# Side-chain swaps in a minibinder for an ATP-dependent zinc protease

The target was an ATP-dependent zinc protease from Acidimicrobiia, or possibly one domain of it.

Target sequence: MVPTNSTRRVLGWREWARLDAWCDTPIKAKLDTGAKTSSIHAFGLEISAGRRNGSPASARFEVHPEQDTAAGSTLVEVDLCGYREVRSSNGVIEIRPAVITDLTLGGSTFPIELTLTDRDLMGFRLLVGREAIRRRFLIDADASFLAEANS

Starting binder sequence: DPDEEEFVRRVKDQLELNAKQYEEYTSNPGLNDEDALELLKVIAKAFVRFVKFEYKKLLRKLRARQ

Backbone model:
Amino acid sequence: MVPTNSTRRVLGWREWARLDAWCDTPIKAKLDTGAKTSSIHAFGLEISAGRRNGSPASARFEVHPEQDTAAGSTLVEVDLCGYREVRSSNGVIEIRPAVITDLTLGGSTFPIELTLTDRDLMGFRLLVGREAIRRRFLIDADASFLAEANS
Amino acid sequence: DPDEEEFVRRVKDQLELNAKQYEEYTSNPGLNDEDALELLKVIAKAFVRFVKFEYKKLLRKLRARQ
Repeated sequence: MVPTNSTRRVLGWREWARLDAWCDTPIKAKLDTGAKTSSIHAFGLEISAGRRNGSPASARFEVHPEQDTAAGSTLVEVDLCGYREVRSSNGVIEIRPAVITDLTLGGSTFPIELTLTDRDLMGFRLLVGREAIRRRFLIDADASFLAEANS
Repeated sequence: DPDEEEFVRRVKDQLELNAKQYEEYTSNPGLNDEDALELLKVIAKAFVRFVKFEYKKLLRKLRARQ
């Protein structure tokens, strides 16, 4: 997409983001243009069956916004929107449950699909993939934390 | 043949991963039959796609040796 009279907000390669439905503490996010889908580190992930006809399965997990402490950690229970395949750079395919929630990033709040993983994301809790970035943001690889988390 | 051995190893490892994920997601607490079937369909489609991709890679490697 080519901008005309509008300019998409520029973000750094990492930013503070908020998942206000889940926790009060901002979460460090990587803007991961190498990934199609977004991911969050879901601690202690458990999947439960839907109750009766038409009820979706649900996920129960902890969100740990801080890397070095349990401060701000919360227990989340949310309906699944499905399962997604996530391909690594070496071609291995994981199947991950996926959920939808609102993400506040770069001063905007929008729904985001997040795949849930119990793996460490190399210093991040949240990876924001191309599906969430496209048509919303430009990425400056030389910058960090251009958009302040709301306080 | 090391290329064929690699293909078999990668397919076996992928199957083991997907079986572990299936067991993990369906066991505690368990999914009902409908939800487990949905997961299994997703896994099966992904696994078939993986095997096809890896086999095409193997064929390219074998042809390149001629």

All structures and binding outcomes here were predicted from models of the target with its binder, and none was measured.

## Candidate 1: Arg10His

Arg10, in the binder's first helix, hydrogen-bonded to the backbone of Asn90 in a target loop. Given Arg10His, the variant was expected to fall short of the current lead, the starting design, in binding the target.

His10 made no lasting target contact, and the binder's Pro29 lost touch with target Ser48. Histidine was probably too short to reach the backbone as arginine had.

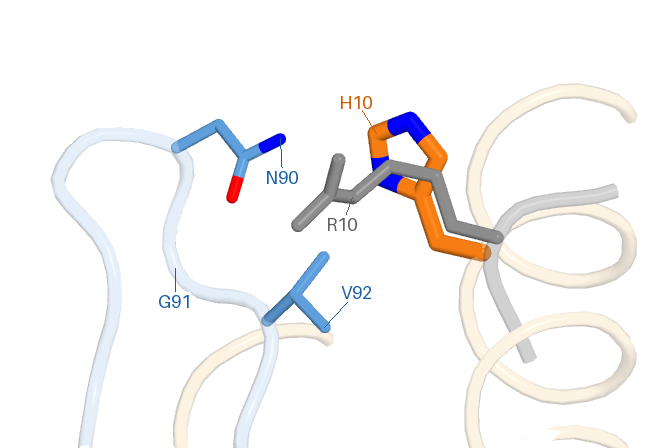
Arg10His near target Asn90, Gly91 and Val92, with the old side chain gray, the new one orange and target residues blue. Each close-up shows one of several predicted models, with close polar atoms joined by dashes; the description keeps to bonds found in a majority of the models.

## Candidate 2: Tyr25Phe

Tyr25, also in the first helix, rested against target Pro97 and hydrogen-bonded to the backbone of Ile95. The predicted effect of Tyr25Phe was to weaken binding.

Phe25 touched target Tyr83 and Pro97 but made no hydrogen bond. Since phenylalanine is tyrosine without its hydroxyl, that group's link to the target strand was the likely loss.

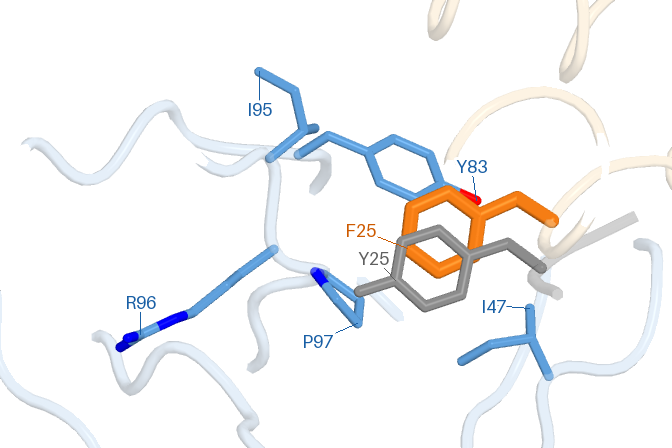
Tyr25Phe with target Ile47, Tyr83, Ile95, Arg96 and Pro97.

## Candidate 3: Pro29Ser

Pro29, in the loop between the binder's helices, lay along target Glu46, Ile47 and Ser48. With Pro29Ser, modeled affinity was lowered relative to the current lead.

Ser29 gave up that packing and formed a backbone-to-backbone hydrogen bond with target Ala49. Proline supplies nonpolar surface and restricts the chain's movement, and the new bond apparently could not replace those properties.

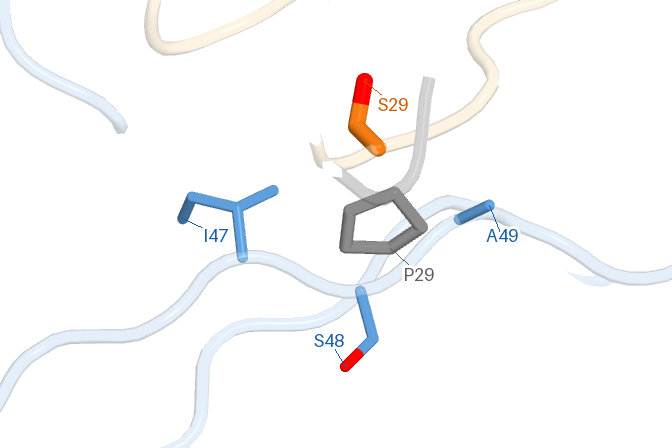
Pro29Ser with target Ile47, Ser48 and Ala49, the old binder overlaid on the new pose.

## Candidate 4: Leu17Asn

Leu17, in the first helix, only grazed target Val92, Ile93 and Glu94. With Leu17Asn, the modeled complex seemed more loosely bound.

Asn17 brushed Val92 alone. The neighboring binder residue Asn18 lost its hydrogen bond to the backbone of target Ile93, and Pro29 slipped off target Ser48. Asparagine is polar and a poor helix former, so it may have unsettled this stretch of helix.

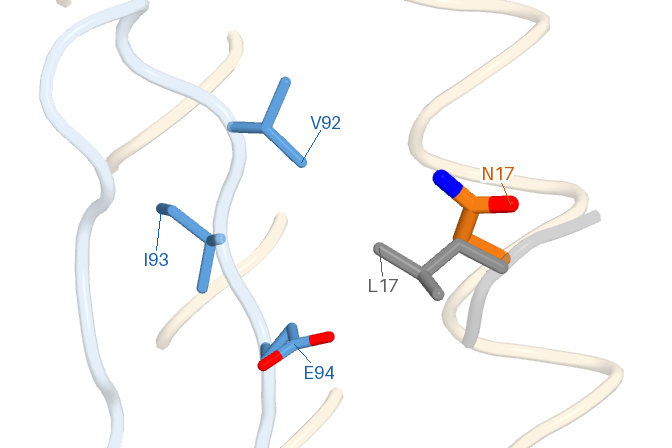
Leu17Asn beside target Val92, Ile93 and Glu94.

## Candidate 5: Asn18Leu

Asn18 reached from the first helix to hydrogen-bond with the backbone of target Ile93. Put simply, Asn18Leu was predicted to make the binder stick more tightly, and this candidate became the current lead.

Leu18 made only light contact with target Ile93 and Ile95, so the contacts alone did not explain the gain. Leucine may have suited these nonpolar neighbors better than an amide did, and it also favors a helix more strongly.

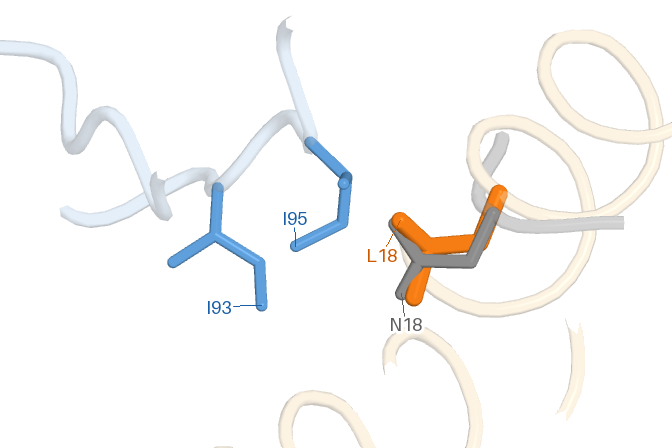
Asn18Leu beside target Ile93 and Ile95.

## Candidate 6: Arg49Lys

Arg49, in the binder's second helix, formed a salt bridge with target Glu85. The Arg49Lys variant was predicted to bind about on par with the current lead and was not carried forward.

Lys49 kept the salt bridge, while the binder's Asn32 gained a hydrogen bond to the backbone of target Gly50. Either long, positively charged side chain seemed able to serve Glu85.

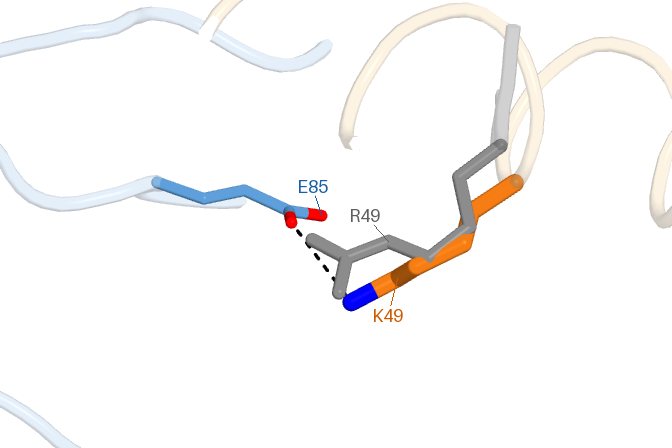
Arg49Lys opposite target Glu85.

## Candidate 7: Ile43Tyr

Ile43, in the second helix, sat against target Ile95. Given Ile43Tyr, the variant was expected to bind less well than the current lead.

Tyr43 still touched Ile95, leaving no clear explanation in the contacts. A large ring with a polar tip may have fitted this nonpolar spot less comfortably than isoleucine.

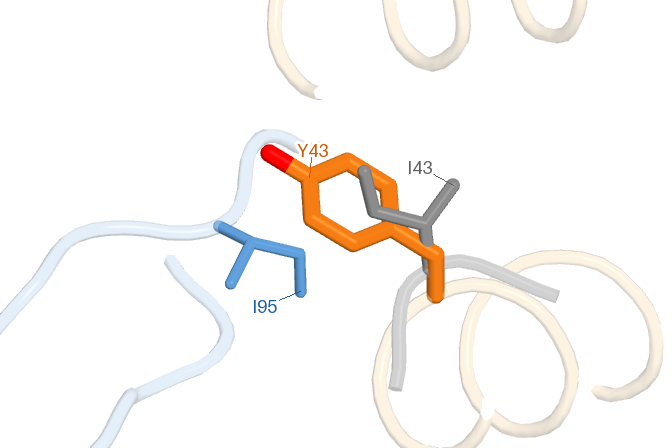
Ile43Tyr against target Ile95.

## Candidate 8: Gln14Asn

Gln14, in the first helix, leaned on target Ile93 and hydrogen-bonded to its backbone. In the prediction, Gln14Asn left binding much as it was, and the current lead stayed in place.

Asn14 preserved the hydrogen bond and shifted its packing to target Val92, while the binder's Leu18 gained contact with target Glu94. The shorter amide apparently did the same job.

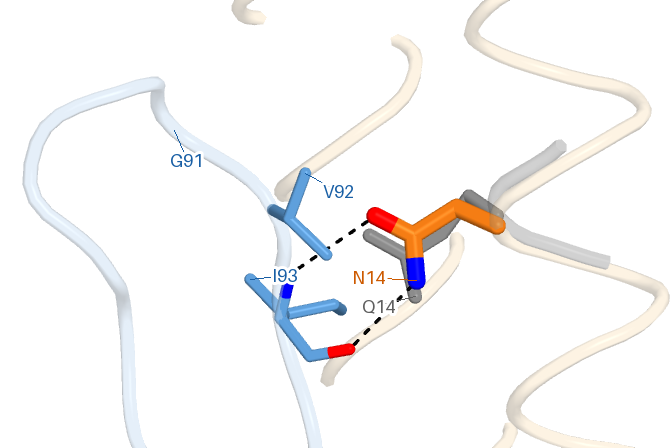
Gln14Asn with target Gly91, Val92 and Ile93.

## Candidate 9: Ala46Thr

Ala46, in the second helix, made only glancing contact with target Glu85, Ile93 and Ile95. Relative to the current lead, the computed affinity of the Ala46Thr binder was lowered.

Thr46 pressed against these same residues and added a hydrogen bond to Glu85, so more contact brought no benefit. Its branched side chain may have crowded a space suited to alanine or strained the helix.

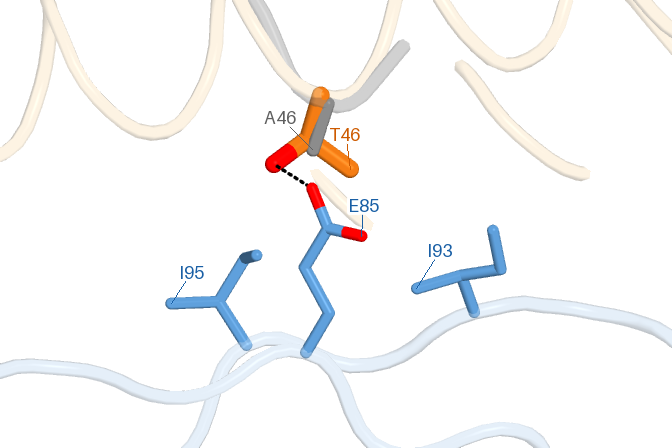
Ala46Thr facing target Glu85, Ile93 and Ile95.

## Candidate 10: Asp35Glu

Asp35, early in the second helix, hydrogen-bonded to the backbone of Gly50 in a target loop. With Asp35Glu, the modeled complex seemed more tightly bound. This candidate, which also carried Leu18, became the current lead.

Glu35 kept the bond and added contact with target Ala49. In the binder's loop, Asn28 and Gly30 both gained backbone-to-backbone hydrogen bonds with target Ile47. The extra methylene group plausibly let residue 35 hold Gly50 while the loop settled against the target strand.

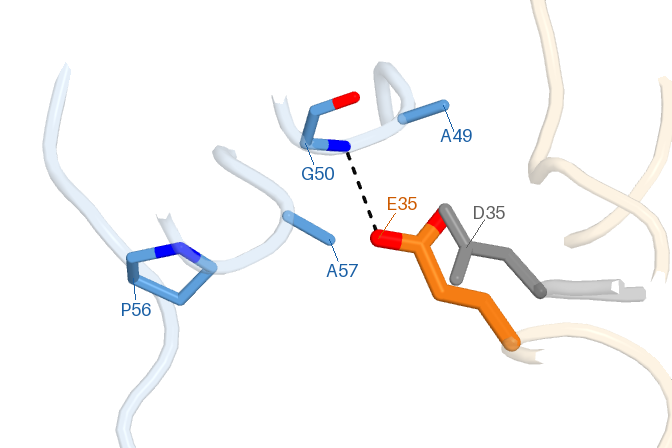
Asp35Glu with target Ala49, Gly50, Pro56 and Ala57.

## Candidate 11: Leu18Tyr

Leu18 of the first helix lightly touched target Ile93 and Ile95. Leu18Tyr was predicted to make the binder stick less tightly.

Tyr18 lay against both isoleucines and hydrogen-bonded to the backbone of Ile93. Elsewhere, the binder's Pro29 lost contact with target Ile47, and its Ile43 with target Ile95. The ring may have displaced other parts of the binder. Asparagine and tyrosine both bonded to Ile93, yet leucine fared better than either, suggesting that a modest nonpolar shape mattered more here.

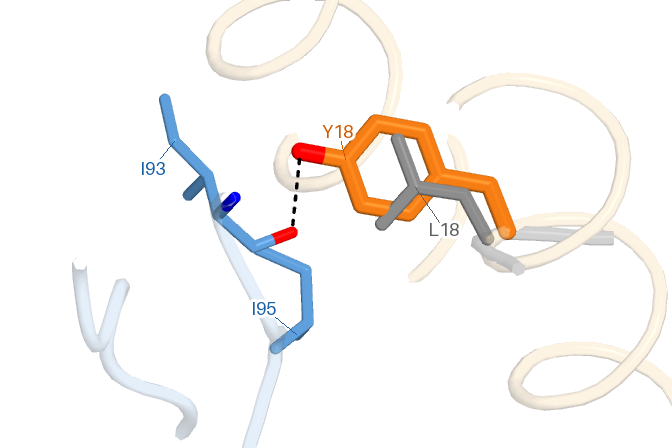
Leu18Tyr beside target Ile93 and Ile95.

## Candidate 12: Gly30Ala

Gly30, in the binder's loop, formed backbone-to-backbone hydrogen bonds with target Ile47 and Ala49. The Gly30Ala variant was expected to show far weaker binding than the current lead.

Ala30 lost those bonds and merely skimmed Ala49. Binder Asn28 also lost its bond to target Ile47, and Pro29 came away from Ile47 and Ser48. New contacts from the helices did not compensate. The loop probably depended on glycine's small size or its access to unusual backbone angles.

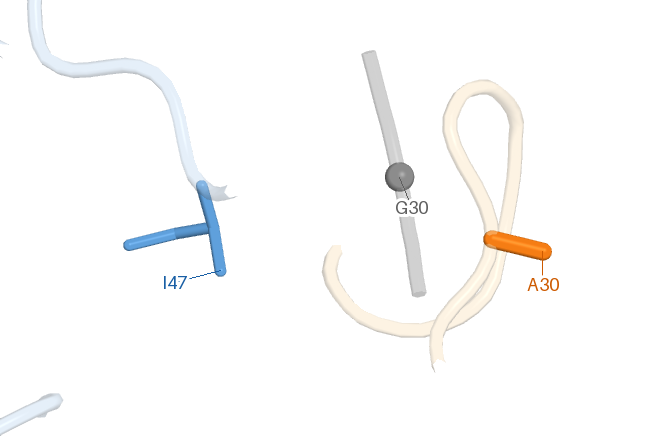
Gly30Ala near target Ile47.

## Candidate 13: Leu31Phe

Leu31, the next residue in the loop, nestled against target Ile47. Given Leu31Phe, the variant was expected to fall far short of the current lead in binding.

Phe31 left Ile47 and only brushed target Ala49. Again the binder's Asn28 lost its backbone bond to Ile47, and Pro29 lost Ile47 and Ser48. Although both side chains are hydrophobic, the broad ring apparently could not take leucine's place without dislodging the loop.

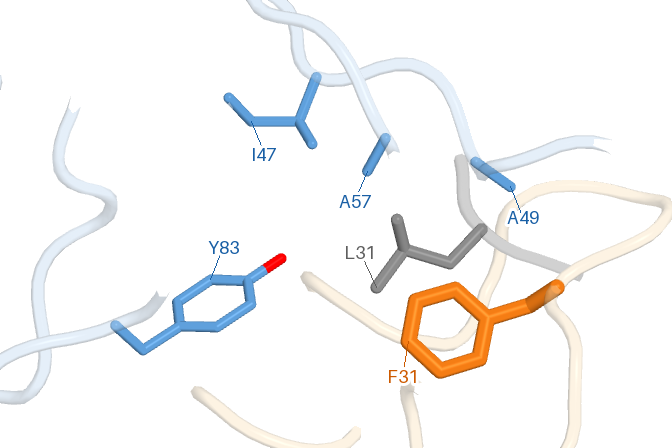
Leu31Phe with target Ile47, Ala49, Ala57 and Tyr83.

## Candidate 14: Pro29Ser

In the current lead, the loop's Pro29 still lay along target Glu46, Ile47 and Ser48. The computed effect of Pro29Ser, now in the presence of Leu18 and Glu35, was to weaken binding.

Ser29 retained contact with Ile47 alone. The backbone bonds from binder Asn28 to target Ile47, and from Gly30 to Ile47 and Ala49, all disappeared. This suggested that proline helped hold its neighbors in position to pair with the target.

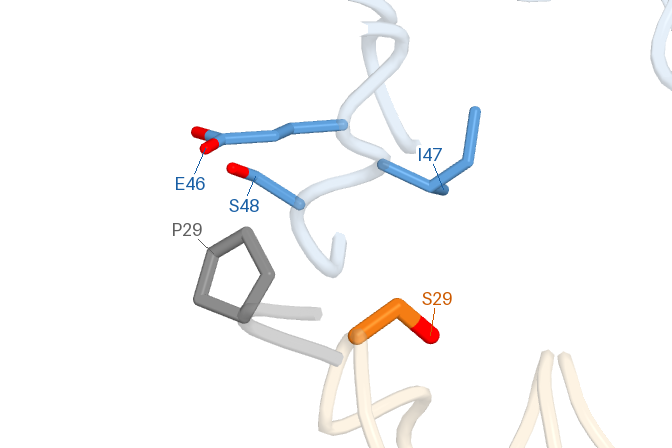
Pro29Ser with target Glu46, Ile47 and Ser48.

## Candidate 15: Tyr25Phe

Tyr25 of the first helix now touched target Tyr83 as well as Pro97, and still hydrogen-bonded to the backbone of Ile95. Tyr25Phe lowered the predicted affinity relative to the current lead.

Phe25 contacted all these residues but lacked the hydrogen bond. Binder Asn28 lost its bond to target Ile47 and Ile43 lost touch with target Ile95, although Glu35 gained a hold on target Ala57. In both backgrounds, ring packing seemed a poor substitute for the hydroxyl.

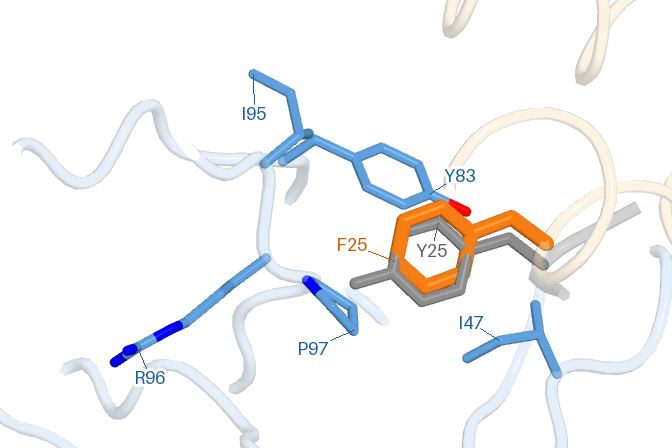
Tyr25Phe among target Ile47, Tyr83, Ile95, Arg96 and Pro97.

## Candidate 16: Leu39Ala

Leu39, in the second helix, rested on the ring of target Tyr83. With Leu39Ala, the modeled complex seemed much more loosely bound.

Ala39 scarcely reached Tyr83. The binder's Val42 gained contact with the ring, but Asn28 lost its bond to target Ile47 and Pro29 left target Ser48. Trimming leucine to a methyl group probably opened a gap in the hydrophobic packing and deprived the loop of support.

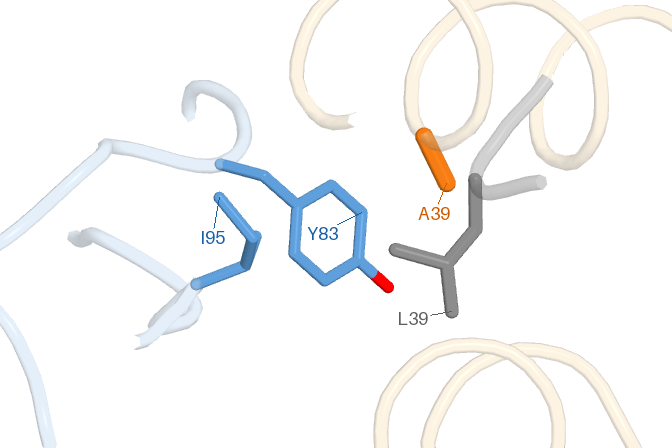
Leu39Ala near target Tyr83 and Ile95.

## Candidate 17: Leu17Ile

Leu17 of the first helix lay at the fringe of the interface, just brushing target Ile93 and Glu94. Leu17Ile was predicted to leave the binder sticking about as tightly as before, and it was not retained.

Ile17 made similarly faint contact, with target Val92 and Ile93. Taken with the earlier asparagine result, this suggested that nonpolar character mattered more here than exact shape.

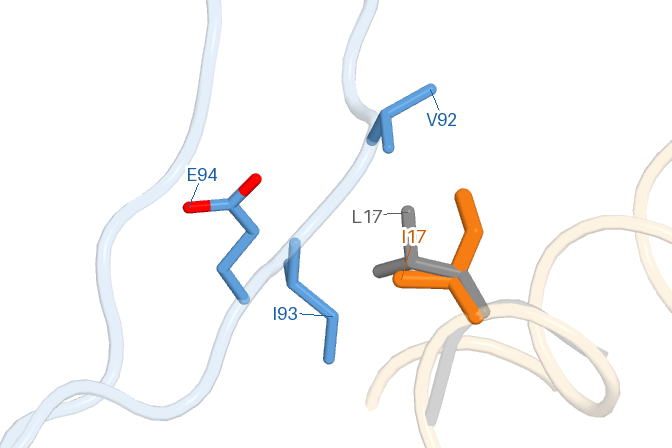
Leu17Ile beside target Val92, Ile93 and Glu94.

## Candidate 18: Pro29Tyr

Pro29 held its place in the binder's loop against target Glu46, Ile47 and Ser48. The Pro29Tyr variant was expected to show weaker binding than the current lead.

Tyr29 touched Glu46 and Ile47 and hydrogen-bonded to the backbone of target Leu45. As in the second serine candidate, however, binder Asn28 and Gly30 lost their backbone pairing with Ile47, and Gly30 its bond to Ala49. Neither a small nor a large replacement sufficed, pointing to proline's control of the loop's shape.

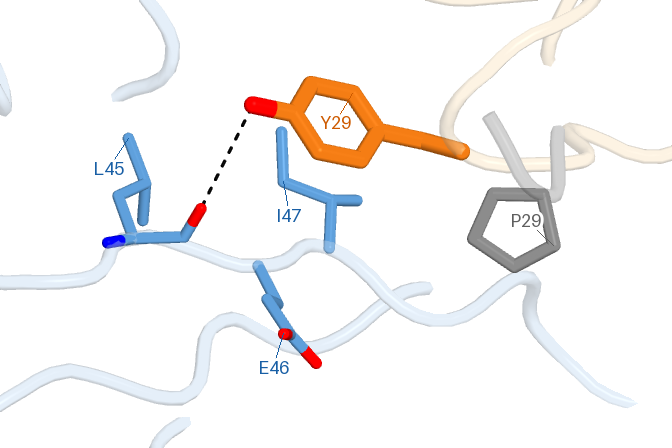
Pro29Tyr with target Leu45, Glu46 and Ile47, the old binder overlaid on the new pose.

## Candidate 19: Gln21Trp

Gln21, in the first helix, lay against target Glu94 and hydrogen-bonded to the backbone of Ile95. Given Gln21Trp, the variant was expected to trail the current lead in binding by a wide margin.

Trp21 touched target Glu94 and Arg119 but lost the hydrogen bond, and binder Asn28 lost its bond to target Ile47. The bulky indole probably could not meet the strand's backbone as glutamine's slender amide had.

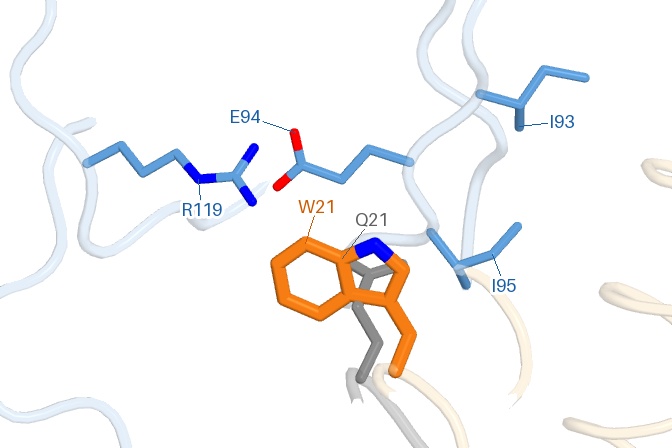
Gln21Trp with target Ile93, Glu94, Ile95 and Arg119.

## What the target wanted from a binder

The best design overall carried Asn18Leu + Asp35Glu. It was predicted to bind far better than the starting design, and its interface was modeled with confidence.

Final binder sequence: DPDEEEFVRRVKDQLELLAKQYEEYTSNPGLNDEEALELLKVIAKAFVRFVKFEYKKLLRKLRARQ

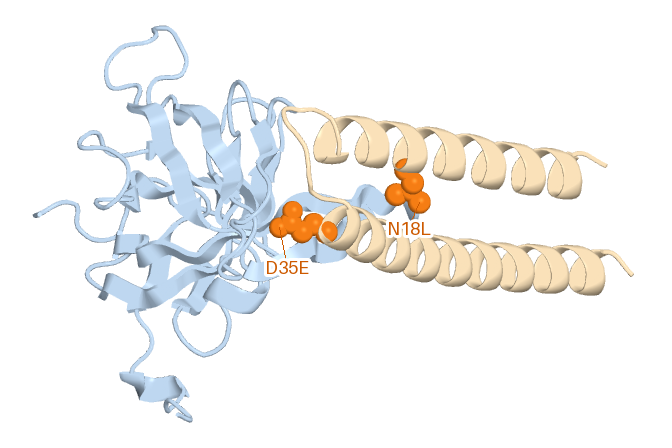
The whole final complex, with the target pale blue, the binder pale orange and the side chains changed from the start as orange spheres.

The predictions favored a first helix whose polar groups reached the target's backbone: Arg10 to Asn90, an amide at position 14 to Ile93, and Gln21 and the hydroxyl of Tyr25 to Ile95. Glutamine or asparagine served at 14. Between these anchors they favored nonpolar side chains, with leucine or isoleucine at 17 and leucine at 18.

In the binder's loop, they favored Pro29, Gly30 and Leu31, which appeared to seat the chain against the target from Glu46 to Ala49. Every replacement tried there lowered predicted affinity, most sharply at 30 and 31. Glutamate at 35 was preferred to aspartate for meeting target Ala49 and Gly50.

In the second helix, they favored Leu39 against target Tyr83, Ile43 against Ile95, a small alanine at 46, and arginine or lysine at 49 opposite Glu85. Binder Val42 and Phe50 added nonpolar contact with target Ile95 and Ile93, respectively, but were never varied.

The predictions argued against removing the first helix's backbone anchors, shrinking Leu39, or introducing aromatic rings at 18, 21, 29, 31 or 43. Added contacts alone were an unreliable guide, since several candidates gained them and still lost predicted affinity, often as the loop's fit to target Ile47 loosened.